# Designing a minibinder for a bacterial deaminase-reductase domain protein

The surface this binder covers is a stretch of beta strands and their connecting loops, where nonpolar side chains lie among charged ones. It belongs to a bifunctional deaminase-reductase C-terminal domain-containing protein from Gammaproteobacteria, and the sequence shown may be just one domain. The 75-residue binder meets it with two helices.

Target: MFGLGKQRLSLSTKECELIDNQISEVLHNVMARLISGDFLVAGGTSVLIKKYEIDSRPLIISICDDGVVDIAGQEKNVESISSLLRKNQ

Starting binder: NFVDRIPGLNEEMAEMLRFLEDMIKRKARKKGMSPAEFVAEVDGLGERMAEMFEPEYREEFRAYYEELLRYLREQ

Modelled complex:
């Protein structure tokens, strides 16, 4: 019913190295189910896009190789994940 | 953003297209290029991204992706 909320998180190179572990840990703790993960490469650009399901609601995480992370999904889930990720900033 | 001009667009498609537009603009700026110049360097990315959708939505996404590219070339 509710559509995707939108939130953008921009990370430094150091934070980018930590982001895979942090996201996986946070999503594990909220019992998110991984639906798909796709690593896309074109030219000198690579992006990782992962689709999850939390409480039967979609969550999409997109990570660009320049450290920018986009988190889209139900507003409460996006806010919770973003807050936890920023805690380590 | 391009997607803000399209009422009723599927939200997953809108998020993917918004991600693409923002990324293209950001990377082009870092390289000192216009978005129009940079889109050639990520040729094919939209087709790869379309494969993430169920088959019945892929043509729609590809069509919007081509419109996004046209929009960026006109910037």
């Amino acid at each position: 019913m509710f559509g995707l909320g939108k939130q953008r998180l921009s990370l430094s190179t150091k934070e980018c190295e930590l982001i895979d572990n942090q996201i996986s840990e946070v999503l594990h703790n909220v019992m998110a189910r991984l639906i798909s993960g796709d690593f896309l490469v074109a030219g000198g650009t690579s992006v990782l896009i992962k689709k999850y399901e939390i409480d039967s609601r979609p969550l999409i995480i997109s990570i660009c190789d320049d450290g920018v992370v986009d988190i889209a999904g139900q507003e409460k889930n996006v806010e919770s994940i973003s807050s936890l990720l920023r805690k380590n900033q | 953003n391009f997607v803000d001009r399209i009422p009723g667009l599927n939200e997953e498609m809108a998020e993917m297209l918004r991600f693409l537009e923002d990324m293209i603009k950001r990377k082009a700026r870092k390289k000192g290029m216009s978005p129009a110049e940079f889109v050639a360097e990520v040729d094919g990315l939209g087709e790869r991204m379309a494969e993430m959708f169920e088959p019945e939505y892929r043509e729609e996404f590809r069509a919007y992706y081509e419109e996004l590219l046209r929009y960026l070339r006109e910037q």

All structures and binding effects here are computed; none is measured in a laboratory. Each mutant is built on the best design so far and compared with it, and its swaps, always in the binder, are kept only where stated.

## Mutant 1: V42I

Q: Val42, on the binder's second helix, rests against target Thr45. What does one more carbon do?

A: The mutant underperforms in silico. Ile42 touches target Ala42 instead, and binder Met23 and Leu45 each lose a contact, so the extra bulk may disturb nearby packing.

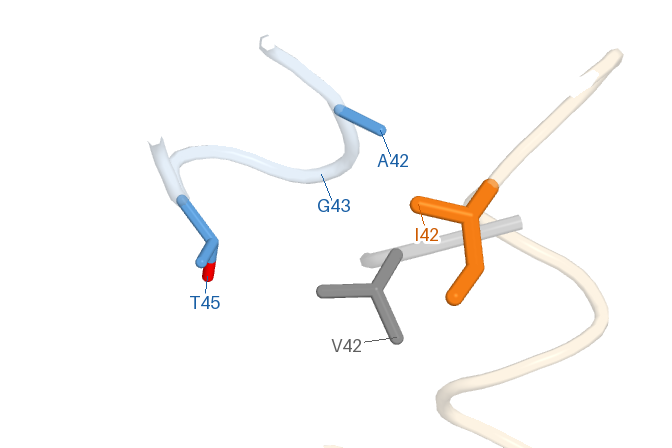
V42I near target Ala42, Gly43 and Thr45, with the old side chain gray, the new one orange and target residues blue. The close-ups each come from a single predicted structure, whose polar contacts are dashed; the description keeps to bonds found in a majority of the models.

## Mutant 2: E11N, E15W, R18Y, R26N

Q: On the first helix, Glu11 touches target Leu4, Glu15 target Ala72 and Arg18 target Lys6, while Arg26 forms a salt bridge with target Asp66. What if all four become neutral?

A: The modelled interaction gets much weaker. No reliable pose emerges, and no single swap can be blamed.

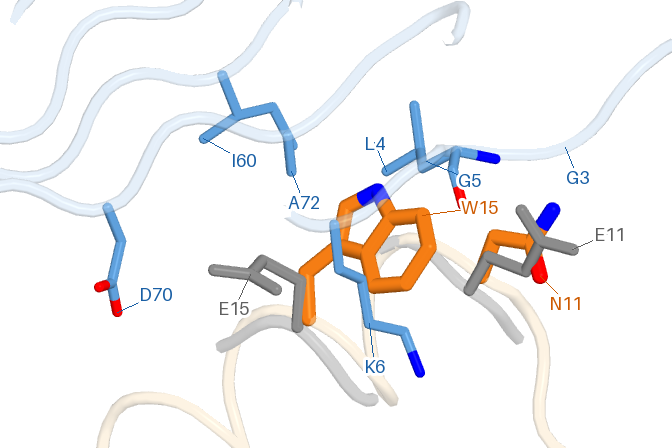
E15W and E11N overlaid on the earlier pose, near target Leu4, Lys6, Asp70 and Ala72.

## Mutant 3: E12S

Q: Glu12, on the first helix, lies against target Lys51 and Ile60 and pairs with the lysine's charge. How does serine compare?

A: It is predicted to bind far more weakly. Ser12 only grazes those residues, and binder Met16 and Phe19 lose nonpolar contacts. Serine is probably too short for this spot.

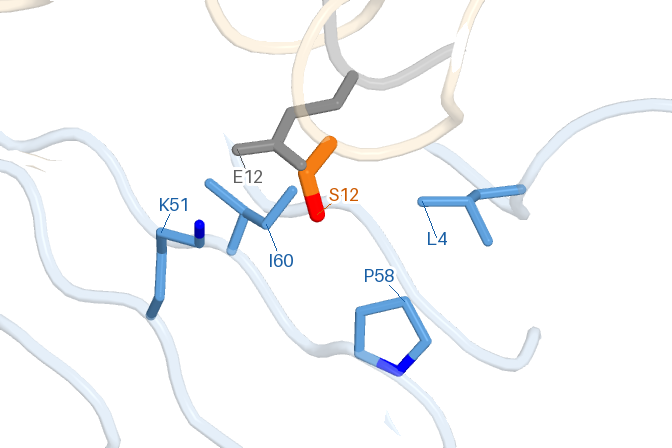
E12S beside target Lys51, Pro58 and Ile60.

## Mutant 4: R18Q, D22S, M23W, E41L

Q: Arg18 touches target Lys6, Asp22 pairs with target Arg8, Met23 rests on target Thr45, and Glu41 skims the target around Gly43. How do these swaps fare together?

A: They are predicted to be very harmful. The binder shifts, with Ser22 hydrogen-bonding to target Lys6 and Trp23 reaching target Val47. The bulky tryptophan may force the move, but it is not tested alone.

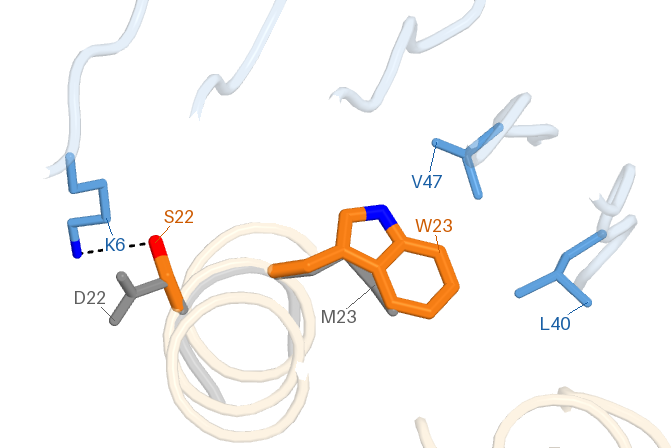
D22S and M23W near target Lys6, Leu40 and Val47, with the old binder overlaid on the new pose.

## Mutant 5: E12A

Q: What happens when alanine replaces Glu12, the partner of target Lys51 and Ile60?

A: The mutant underperforms badly in silico. Its placement becomes uncertain; like serine, alanine presumably leaves too little side chain against the target.

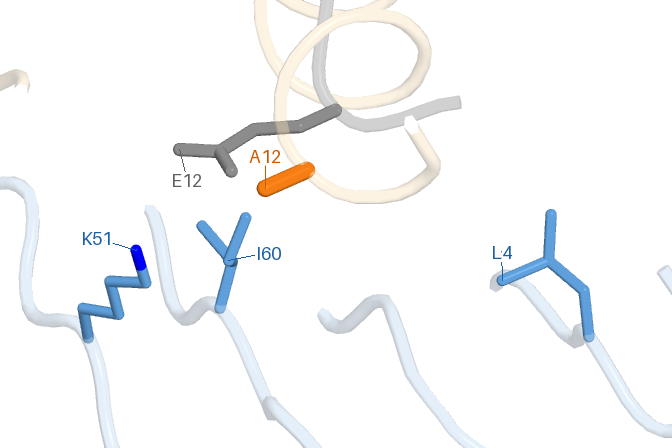
E12A with target Leu4, Lys51 and Ile60.

## Mutant 6: E15A

Q: Glu15 touches target Ala72 and sits close to target Asp70. What does alanine do here?

A: The mutant outperforms the starting design in silico, so E15A is carried forward. Ala15 makes little contact, suggesting that the gain comes from removing repulsion between two acids. Binder Arg48 also gains a salt bridge with target Asp38, although binder Asp22 now lies near target Asp70.

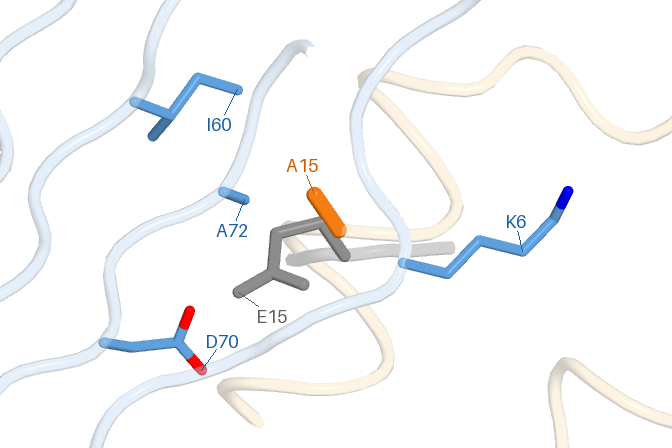
E15A near target Ile60, Asp70 and Ala72.

## Mutant 7: M49L

Q: Met49, on the second helix, leans on target Ile49. How does a branched side chain compare?

A: The swap is predicted to be harmless, with no clear gain. Leu49 touches both target Leu40 and Ile49, a nonpolar patch that seems to accept either residue.

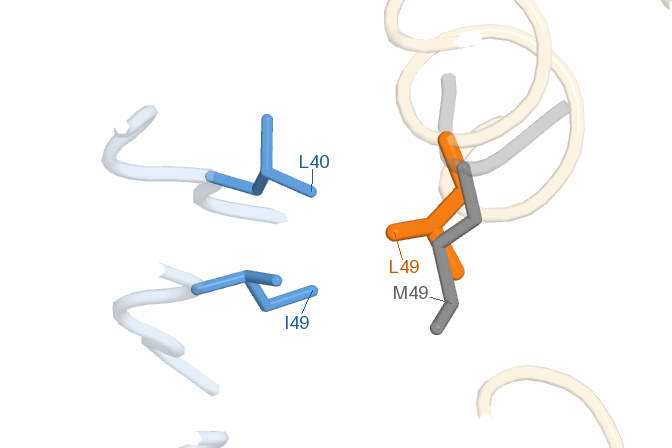
M49L against target Leu40 and Ile49.

## Mutant 8: E12R, R26V, V42I, L45W

Q: Glu12 now touches target Ile60, Arg26 target Asp66 and Val68, and Leu45 target Leu40, while Val42 brushes the surface. What follows from changing all four?

A: Predicted binding is much weaker, and the binder finds no dependable position. Arg12 could repel target Lys51 and Val26 cannot form a salt bridge, but the effects cannot be separated.

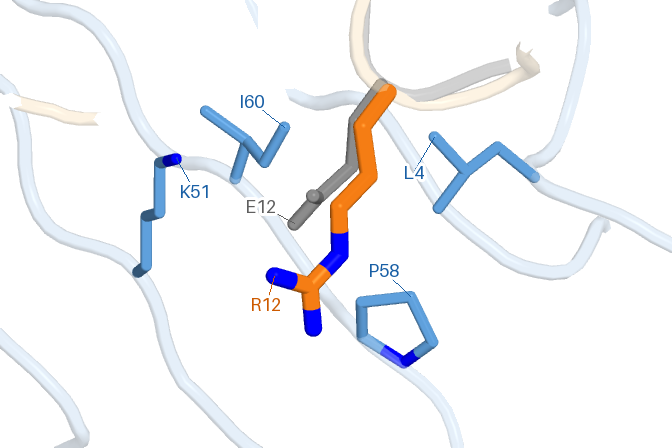
E12R overlaid on the earlier pose, near target Lys51, Pro58 and Ile60.

## Mutant 9: E12N, R26W, F38L, L45F

Q: This set again replaces Glu12, Arg26 and Leu45, which touch target Ile60, Asp66 and Leu40 respectively, along with Phe38, which grazes target Thr45. How does it fare?

A: The modelled interaction weakens sharply. With no trustworthy pose to inspect, shortening residue 12 and losing the arginine's charge are only suspects.

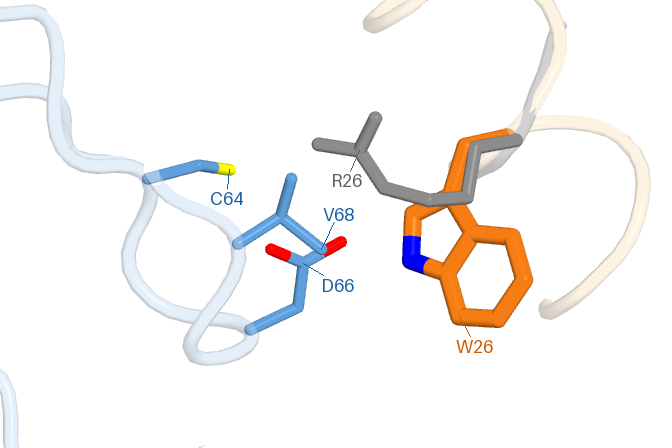
R26W overlaid on the earlier pose, near target Cys64, Asp66 and Val68.

## Mutant 10: L45F

Q: Leu45 sits on target Leu40. What does phenylalanine do on its own?

A: The mutant performs about the same in silico. The ring spreads across target Leu40, Val41, Ala42, Thr45 and Val47. There seems to be room for it, but broader contact brings no evident benefit.

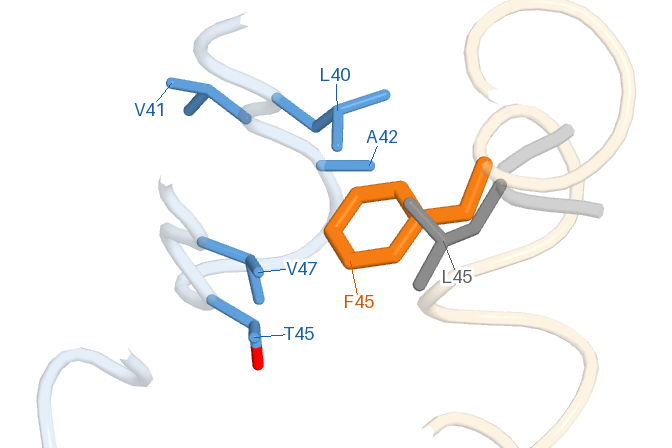
L45F over target Leu40, Val41, Ala42, Thr45 and Val47.

## Mutant 11: R26E

Q: Arg26 pairs with target Asp66 and lies along target Val68. What if its charge is reversed?

A: The swap is predicted to be very harmful. The binder moves, Glu26 pairs with target Arg8, and binder Glu12, Met16 and Phe19 lose packing contacts. The acidic target loop probably needs a positive partner to hold the helix in place.

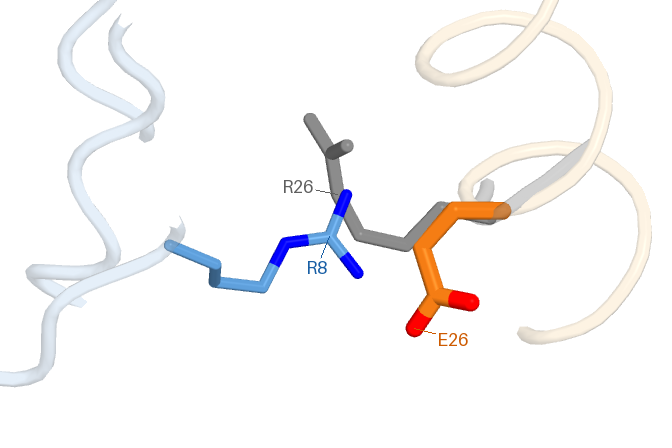
R26E and target Arg8, with the old binder overlaid on the new pose.

## Mutant 12: E12L

Q: Glu12 rests on target Ile60. How does nonpolar leucine compare?

A: The modelled interaction gets weaker, though less drastically than with serine or alanine. Leu12 touches target Pro58, Ile60 and Ala72, so its bulk may partly stand in for glutamate. Elsewhere, binder Glu51 comes near the like-charged target Asp38.

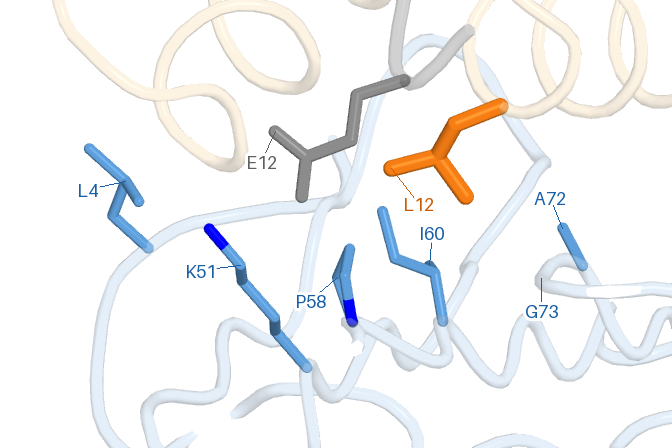
E12L among target Lys51, Pro58, Ile60 and Ala72.

## Mutant 13: E12N, R18K, K27F, M49K

Q: Glu12 touches target Ile60, Arg18 has no lasting partner, Lys27 bonds with target Thr45 and Asp65, and Met49 touches target Ile49. What do these swaps do together?

A: The mutant is predicted to bind far more weakly, and its pose is unresolved. Possible causes include the shorter residue 12, the loss of Lys27's salt bridge and a new charge on a nonpolar patch.

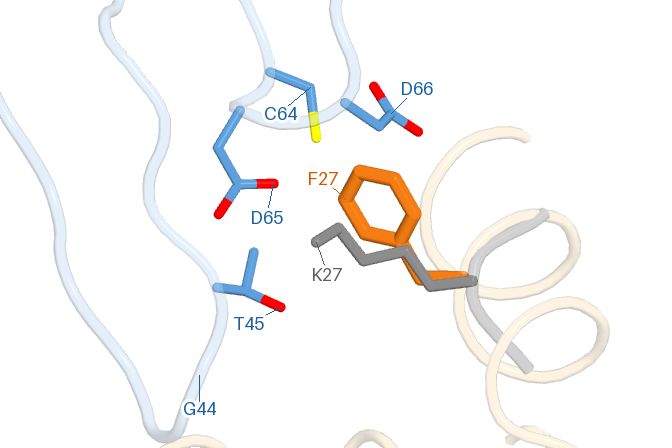
K27F overlaid on the earlier pose, near target Thr45, Asp65 and Asp66.

## Mutant 14: F38W

Q: Phe38, on the second helix, only skims target Thr45. Does a larger ring matter?

A: Predicted binding is essentially unchanged. Trp38 makes equally slight contact, probably because this position lies at the edge of the interface.

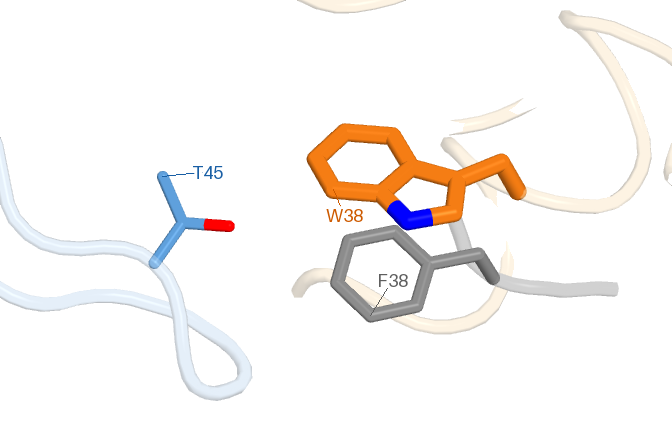
F38W near target Thr45.

## Mutant 15: M16L, D22S, V39A, L45F

Q: Met16 touches target Ile49, Asp22 pairs with target Arg8 but sits near target Asp70, Val39 has no regular target contact, and Leu45 touches target Leu40. How does this combination fare?

A: It is predicted to bind more tightly, and all four swaps join E15A in the best design so far. Leu16 keeps the contact with target Ile49, Phe45 covers the patch from target Leu40 to Val47, and Ser22 and Ala39 have no steady target partners. Relief of repulsion from target Asp70 may contribute, but no swap can take the credit, and L45F alone makes little difference.

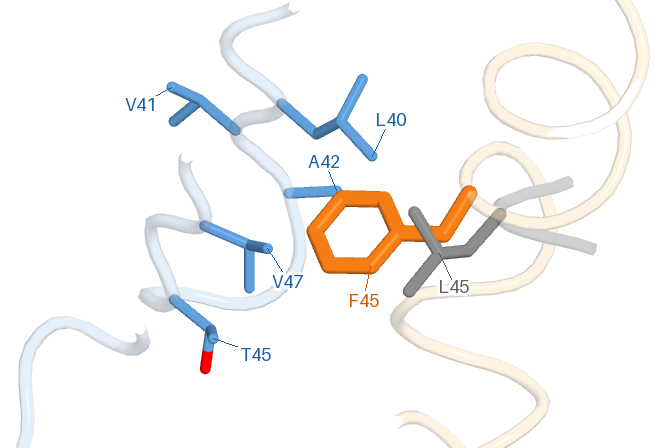
L45F, one of the combined swaps, against target Leu40, Val41, Ala42 and Val47.

## Mutant 16: E12L

Q: Glu12 now pairs with target Lys51 and touches target Pro58 and Ile60. What does leucine do in this setting?

A: The modelled interaction stays about as strong, so Glu12 remains. Leu12 meets target Pro58 and Ala72, while binder Leu16 picks up target Ile60. That packing may offset the lost salt bridge, which suggests that a swap's effect depends on its neighbours.

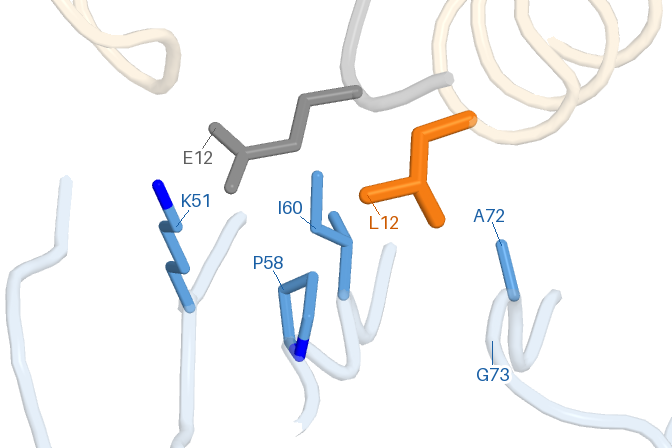
E12L near target Lys51, Pro58, Ile60 and Ala72.

## The final design

The best design overall is mutant 15, carrying E15A, M16L, D22S, V39A and L45F. It far outperforms the starting binder in silico, with a confidently predicted interface.

Final binder: NFVDRIPGLNEEMAALLRFLESMIKRKARKKGMSPAEFAAEVDGFGERMAEMFEPEYREEFRAYYEELLRYLREQ

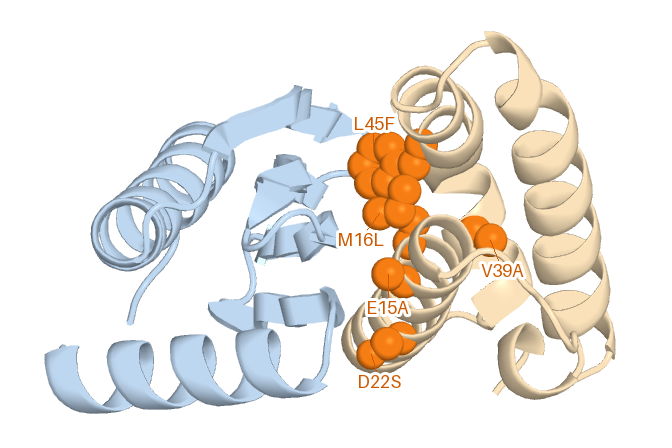
The final complex, with the target pale blue, the binder pale orange and the changed side chains as orange spheres.

## What this target wants

The predictions favor a nonpolar core: binder Leu16, Phe19, Met23, Phe45, Met49 and Met52 cover a strand surface that includes target Leu40, Val47, Ile49 and Cys64. Leucine serves about equally well at binder positions 45 and 49.

Around this core, the models favor complementary charges. Binder Arg26 faces target Asp66, Lys27 faces target Asp65, and Arg48 faces target Asp38, although only Arg26 is tested alone. Binder position 12 appears to need a substantial side chain, with glutamate beside target Lys51 the most dependable choice and leucine matching it in only one setting.

Near target Asp70, the predictions favor small, neutral residues at binder position 15 and, less certainly, 22. They argue against serine or alanine at binder position 12, isoleucine at 42, and an acid at 15 or 26.